# Mutating a minibinder against a Sutterellaceae thioesterase

The target is a thioesterase from Sutterellaceae, possibly one domain of a larger protein. The binder is an 84-residue miniprotein. None of these designs has been made or assayed, so every structure and binding effect is a prediction.

Target sequence: MSESKVFEYPVRVQWEDTDAGGVVYHANYIKFMERARSEALRADGLNQRKLEAEQGIVILVAELSIKYKRAAQLEDLLTVKTRVEKLGRASVVLNQSVWRGDELLTDGRVKVAAVKKAELKPVPLPAEIYDMFKAYVTEPES

Starting binder: GFALRIRRTGDSVELTLESRKDDDDDPASAPIVAVVIVHLDDGDIVLNVRIDFEGIDADELREARRAADALEDLGFSALRSLFQ

The two are predicted to dock like this:
Amino acid sequence: MSESKVFEYPVRVQWEDTDAGGVVYHANYIKFMERARSEALRADGLNQRKLEAEQGIVILVAELSIKYKRAAQLEDLLTVKTRVEKLGRASVVLNQSVWRGDELLTDGRVKVAAVKKAELKPVPLPAEIYDMFKAYVTEPES
Amino acid sequence: GFALRIRRTGDSVELTLESRKDDDDDPASAPIVAVVIVHLDDGDIVLNVRIDFEGIDADELREARRAADALEDLGFSALRSLFQ
Repeated sequence: MSESKVFEYPVRVQWEDTDAGGVVYHANYIKFMERARSEALRADGLNQRKLEAEQGIVILVAELSIKYKRAAQLEDLLTVKTRVEKLGRASVVLNQSVWRGDELLTDGRVKVAAVKKAELKPVPLPAEIYDMFKAYVTEPES
Repeated sequence: GFALRIRRTGDSVELTLESRKDDDDDPASAPIVAVVIVHLDDGDIVLNVRIDFEGIDADELREARRAADALEDLGFSALRSLFQ
């Protein structure tokens, strides 16, 4: 069993997410995963626009690996599950998966990095973001 | 802008996005902004993306991300047919 916390984000598939046959475009899973990451930060009180405005830091995807197993369809209720795989000083590797009930549809590995926007250089994760992700991997002993 | 190269190798397709700056005296040394690889793994489509932040600026990065999004929309559903 995973020793880390899982963040869950629901997505109801809408027409705009699908092709003419009612099947979700592959690119939209990436957007569902991005929304899930943003909502995980928001749930902890973190505001990415404020981060950029106050510190000049943005969180960008540096690496993405997605395996597409089953297609989602119009009206499906999906769950995006996000778990921290590896927490570094300037980056974090997340496992993000898209589920329909107990059926795994898409499995992903996403590396995001904190980057100083003006210089486009990696910088250490802001403390509040690092601490949020650390809480997802840390299980204290009783 | 950007230059796109497409290379098919066995059961994979590799797309390389290169930055085209105004000072491109040596096109062979143009920075690679992103690599997108699509391949099959036991019948499943696998997409890998790597974005190289070194050697590009913020505007180039935005353009590269926009291009990658458009590329995924244009070619993604059709890529499975390349492996049939």

The site combines a target strand, running from L60 to Y68, with a helical surface bearing H26, A27, I30 and E34. Target K69, K117, A118 and L120 lie at its margins. The binder's fourth strand pairs with the target strand through backbone hydrogen bonds, while its first helix touches target H26, L60, Y68 and L120.

All mutations are in the binder. Each mutant is built on, and compared with, the template: the best design so far, initially the starting binder.

## D44->E, I51->P, A58->S and S77->N

This mutant is predicted to bind much more weakly, with no reliable docking arrangement. In the template, binder D44 forms a salt bridge with target K67, and I51 hydrogen-bonds to the backbone of target A62. Binder A58 and S77 make little or no contact. Proline lacks an amide hydrogen and fits poorly in strands, making I51->P the likeliest cause, although it is not tested alone.

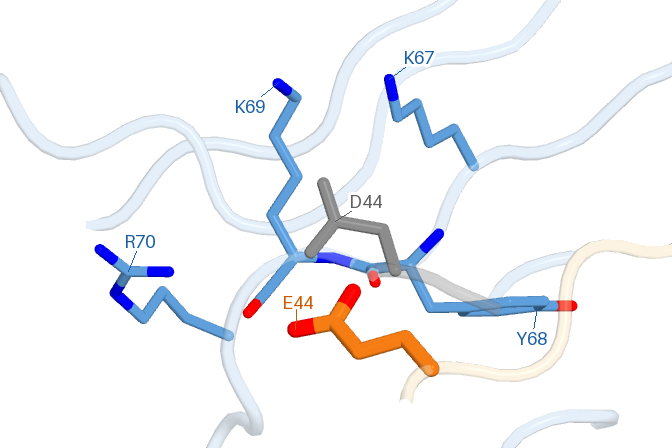
D44->E overlaid on the template's pose near target K67, Y68 and K69, with the old side chain gray, the new one orange and target residues blue. Each close-up shows one of several predicted models, with close polar atoms joined by dashes; a bond that most other predictions lack is treated as absent in the text.

## D41->E, D44->G, L47->K and F76->Y

The predicted effect is strongly negative, and the binder finds no dependable position. Template D41 and D44 both pair with target K67, L47 bonds to the backbone of target I66, and F76 rests against target H26 and Y68. Glycine removes one acid, while lysine brings a charge near hydrophobic target I30 and I66. Either could disrupt the strand pairing.

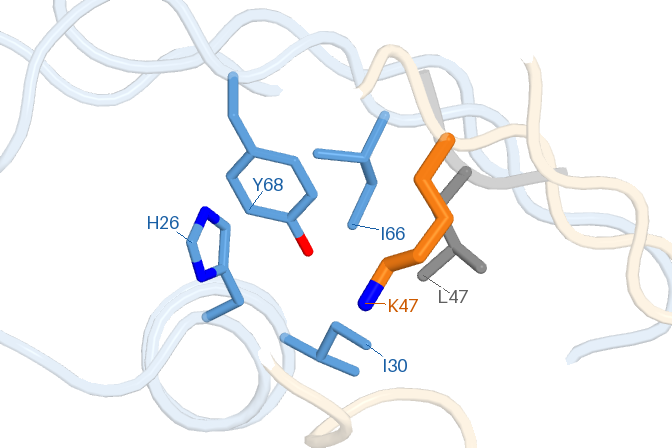
L47->K overlaid on the template's pose near target H26, I30, I66 and Y68.

## D41->E, D44->L, I45->H and L47->V

The result is a far poorer predicted binder whose placement is uncertain. Template I45 lies against target Y68 and bonds to its backbone, and histidine is a more polar substitute. Leucine at 44 cannot form a salt bridge with target K67, and valine shortens the side chain at 47. The loss may be cumulative.

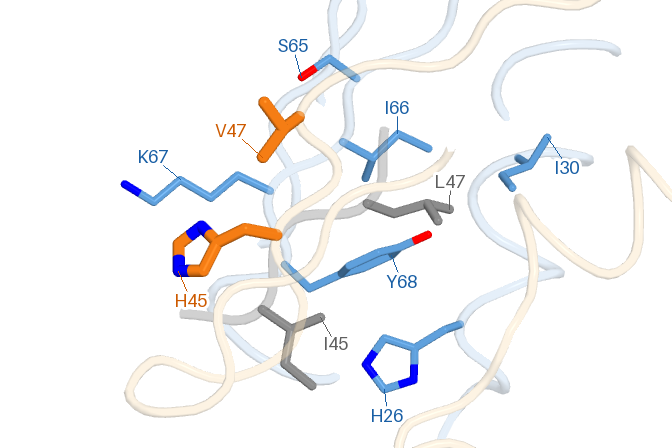
L47->V and I45->H overlaid on the template's pose near target H26, I30, I66 and Y68.

## D44->W and F76->Y

This pair is predicted to bind much more weakly, and no trustworthy complex emerges. Tryptophan replaces the binder's small acid with a bulky neutral ring beside target K67 and K69. Tyrosine adds a hydroxyl where binder F76 meets target H26 and Y68, possibly without a hydrogen-bond partner. Their separate costs are unknown.

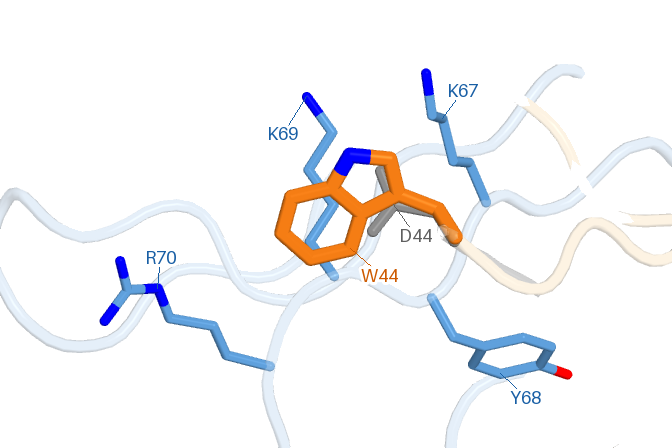
D44->W beside target K67, Y68, K69 and R70.

## A58->V and D73->R

Predicted binding is essentially unchanged. Binder A58 and D73 only graze target L120 and A27, respectively, whereas the larger valine and arginine settle against them. Extra contact at these peripheral positions brings no evident benefit.

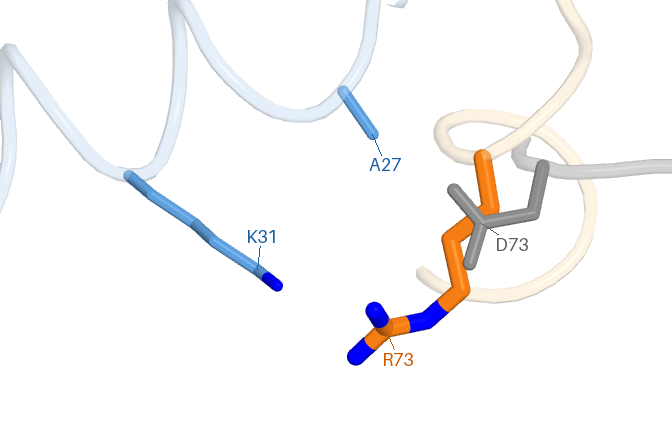
D73->R beside target A27 and K31.

## D44->E and I51->N

Together these make a poorer predicted binder. The longer E44 forms salt bridges with both target K67 and K69, where aspartate bridges only K67. Binder N51 keeps the backbone bond to target A62 and adds a hydrogen bond to the backbone of target V61. These apparent gains do not explain the decline. The template stays as it is.

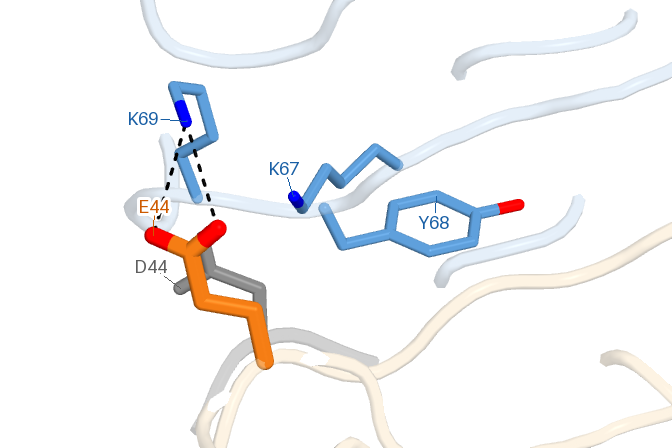
D44->E beside target K67, Y68 and K69.

## L47->F and L61->M

The predicted effect is negative. Binder F47 preserves the backbone bond to target I66 and adds contact with Y68, while M61 touches target L120 just as leucine does. No contact is visibly lost, though the rigid ring may be awkward to accommodate between the two proteins.

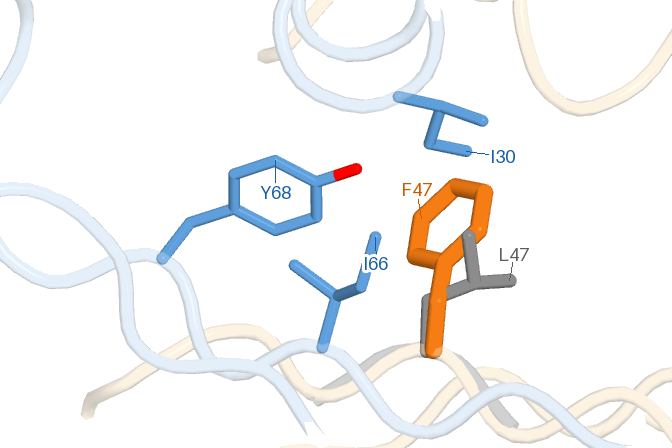
L47->F beside target I30, I66 and Y68.

## F53->D and E72->D

This mutant is predicted to bind far more weakly and has no well-defined binding mode. Template F53 covers target L60, V61 and A62, whereas E72 merely brushes target A27 and I30. Exchanging the ring for a small, strongly hydrated acid beside a nonpolar patch is the more plausible source of the loss.

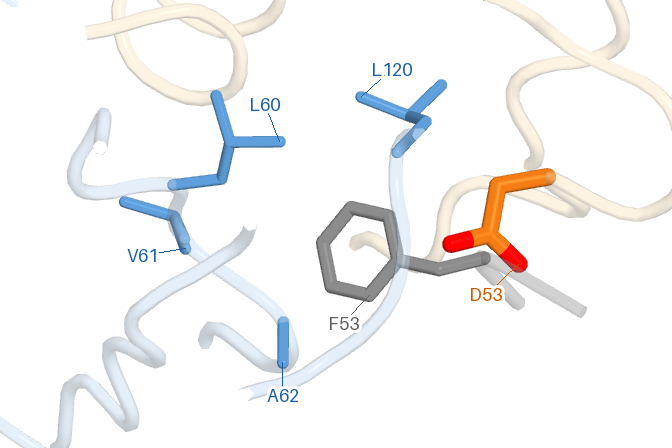
F53->D beside target L60, V61, A62 and L120.

## F53->L and L61->V

The predicted effect is roughly neutral. Binder L53 makes only glancing contacts, including with target A62, V115 and L120. Binder V61 still touches target L120, and I45 gains contact with target H26. A ring at 53 therefore seems dispensable here when the replacement is hydrophobic.

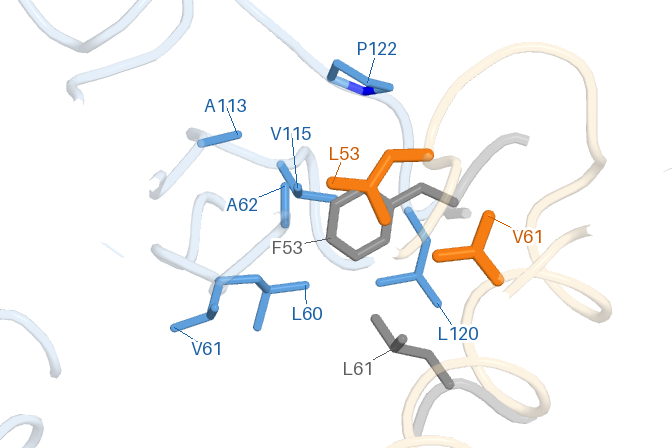
F53->L and L61->V beside target L60, V61, A62, V115 and L120.

## L47->F and I51->V

The combination is predicted to bind more weakly. Binder F47 now lies against target I30 and L64, and I45 reaches target H26. The backbone bonds from positions 47 and 51 to target I66 and A62 survive. Both mutants carrying F47 fare worse despite added contacts, which suggests a poor fit, although each has a second mutation.

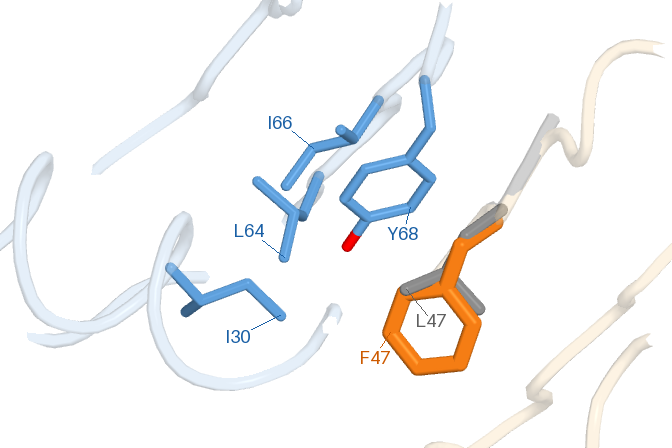
L47->F beside target I30, L64, I66 and Y68.

## N48->L, V49->M, F53->Y and F76->L

This is neither a better nor a poorer predicted binder. Binder L48 trades a hydrogen bond to target S65 for packing, and M49 keeps valine's contacts with target L64. Binder Y53 leaves target A62 but gains a hydrogen bond to the backbone of target V61. Binder L76 retains target H26 and loses Y68. Gains and losses may cancel.

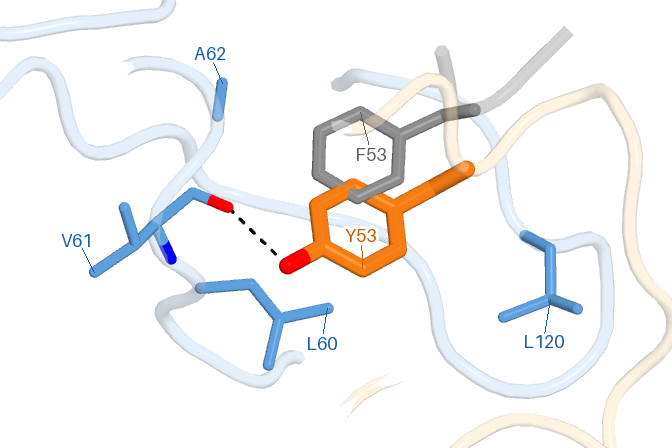
F53->Y beside target L60, V61, A62 and L120.

## R50->K and R65->Q

Predicted binding stays about level. Lysine at binder position 50, like arginine, hardly reaches target A62 and E63. Glutamine at 65 gives up arginine's hydrogen bond to the backbone of target V61 and most of its contact with L60, so those interactions appear to contribute little.

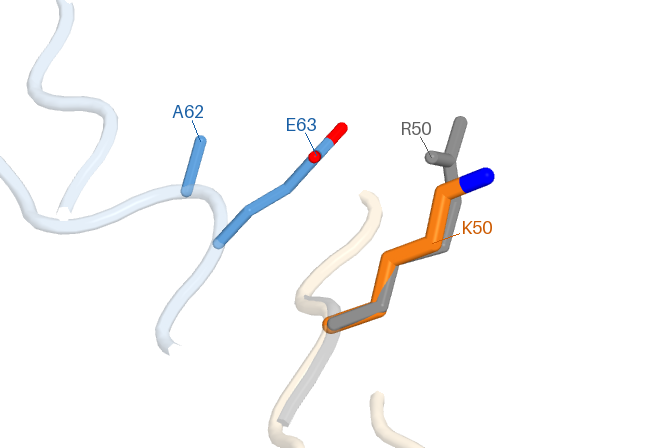
R50->K beside target A62 and E63.

## I45->L and I51->N

This mutant is predicted to bind more tightly and becomes the template. Binder L45 keeps both the packing and the backbone bond with target Y68. Binder N51 again supplements its bond to target A62 with one to the backbone of V61. Elsewhere, binder L47 gains contact with target I30 and A58 with target A118, while D41 stops packing against target K67 and F53 withdraws from target A62.

The shifts suggest a small reseating of the binder. Since I51->N fares worse alongside D44->E, its new hydrogen bond does not guarantee a gain, and the credit here belongs to the pair.

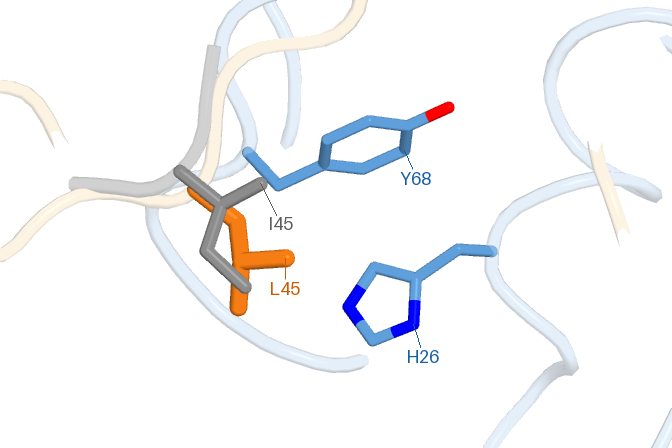
I45->L beside target H26 and Y68.

## I37->T and E72->V

The predicted effect is positive, and both mutations join the template. Binder position 37 has no persistent target contact with either side chain. Binder E72 touches target I30 in the preceding template, whereas V72 sits against both A27 and I30. A compact hydrophobe probably suits this nonpolar spot better than a carboxylate, though an indirect contribution from T37 remains possible.

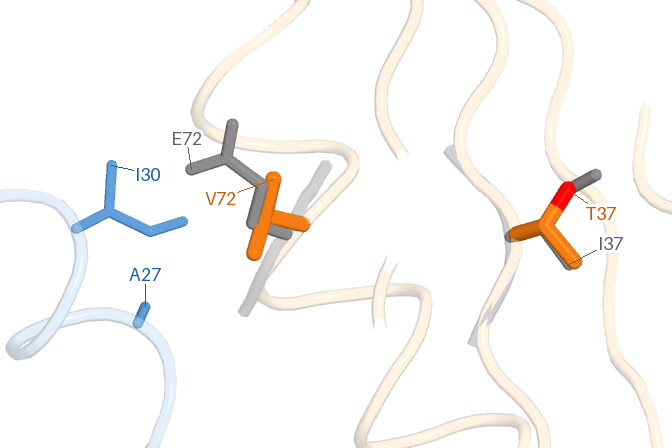
E72->V and I37->T, shown with target A27 and I30.

## D44->E and R65->K

There is no appreciable change in predicted binding, so the template is retained. Binder E44 moves its salt bridge from target K67 to K69, and K65 exchanges contact with target L60 for a salt bridge with E34. Meanwhile, binder D41 and V46 lose their hold on target K67, and N48 loses its hydrogen bond to target S65. The new pairings may simply offset those losses.

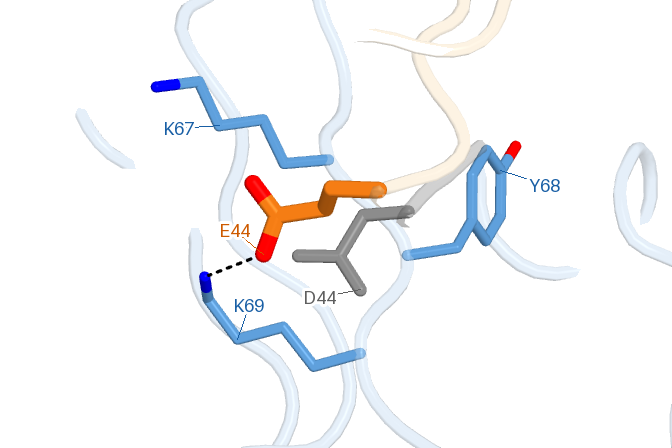
D44->E beside target K67, Y68 and K69.

## L4->I, F53->Y, G55->H and A64->V

These mutations yield a better predicted binder, and all are carried forward. Template F53 touches only target L60, while Y53 also covers V61 and hydrogen-bonds to its backbone. Binder L61 loses contact with target L120, and R65 with target L60. Positions 4, 55 and 64 make no lasting target contact before or after, but could influence the binder's fold. Tyrosine offers the most direct explanation, yet it is not isolated and also occurs in an earlier, neutral mutant.

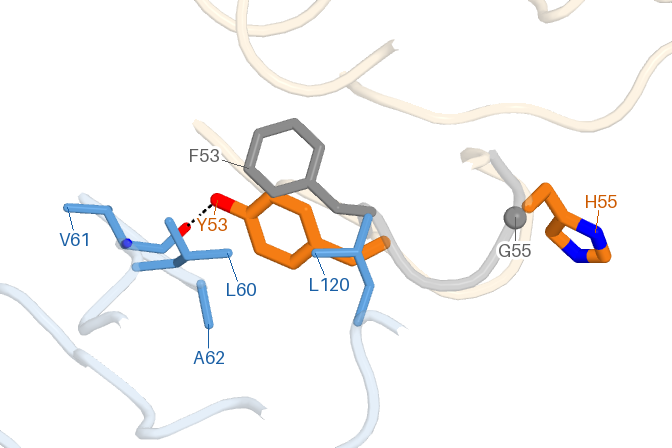
F53->Y and G55->H, shown with target L60, V61, A62 and L120.

## The resulting design

The best design carries L4->I, I37->T, I45->L, I51->N, F53->Y, G55->H, A64->V and E72->V. It is predicted to bind far more tightly than the starting binder, with a confidently modelled interface.

Final binder: GFAIRIRRTGDSVELTLESRKDDDDDPASAPIVAVVTVHLDDGDLVLNVRNDYEHIDADELREVRRAADALVDLGFSALRSLFQ

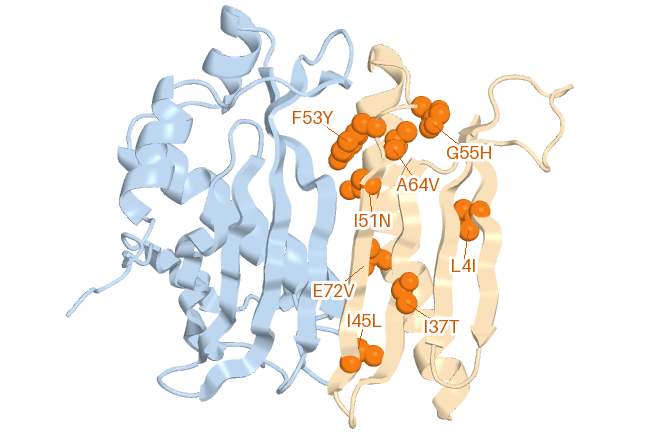
The whole final complex, with the target pale blue, the binder pale orange and side chains that differ from the start as orange spheres.

## What this target wants from a binder

The predictions favor an unbroken strand pairing, with binder positions 45, 47, 49 and 51 bonded to the backbone of target Y68, I66, L64 and A62. Aliphatic side chains suit the first three: L45 against target H26 and Y68, L47 against I30 and I66, and V49 against L64.

Polar groups secure the two ends. At one, binder N51 and Y53 both hydrogen-bond to the backbone of target V61, with the tyrosine ring covering L60 and V61. At the other, binder D41 and D44 lie beside target K67, and every mutant lacking an acid at 44 fares much worse.

On the binder's helix, the predictions favor a small hydrophobe at 72 against target A27 and I30, and retain F76 against target H26 and Y68. Positions 50, 58, 65 and 73 appear more tolerant.

The predictions argue against proline in the pairing strand, lysine or phenylalanine at 47, aspartate at 53 and tyrosine at 76, although each is seen only alongside other mutations. They also show that added contacts alone need not improve a design.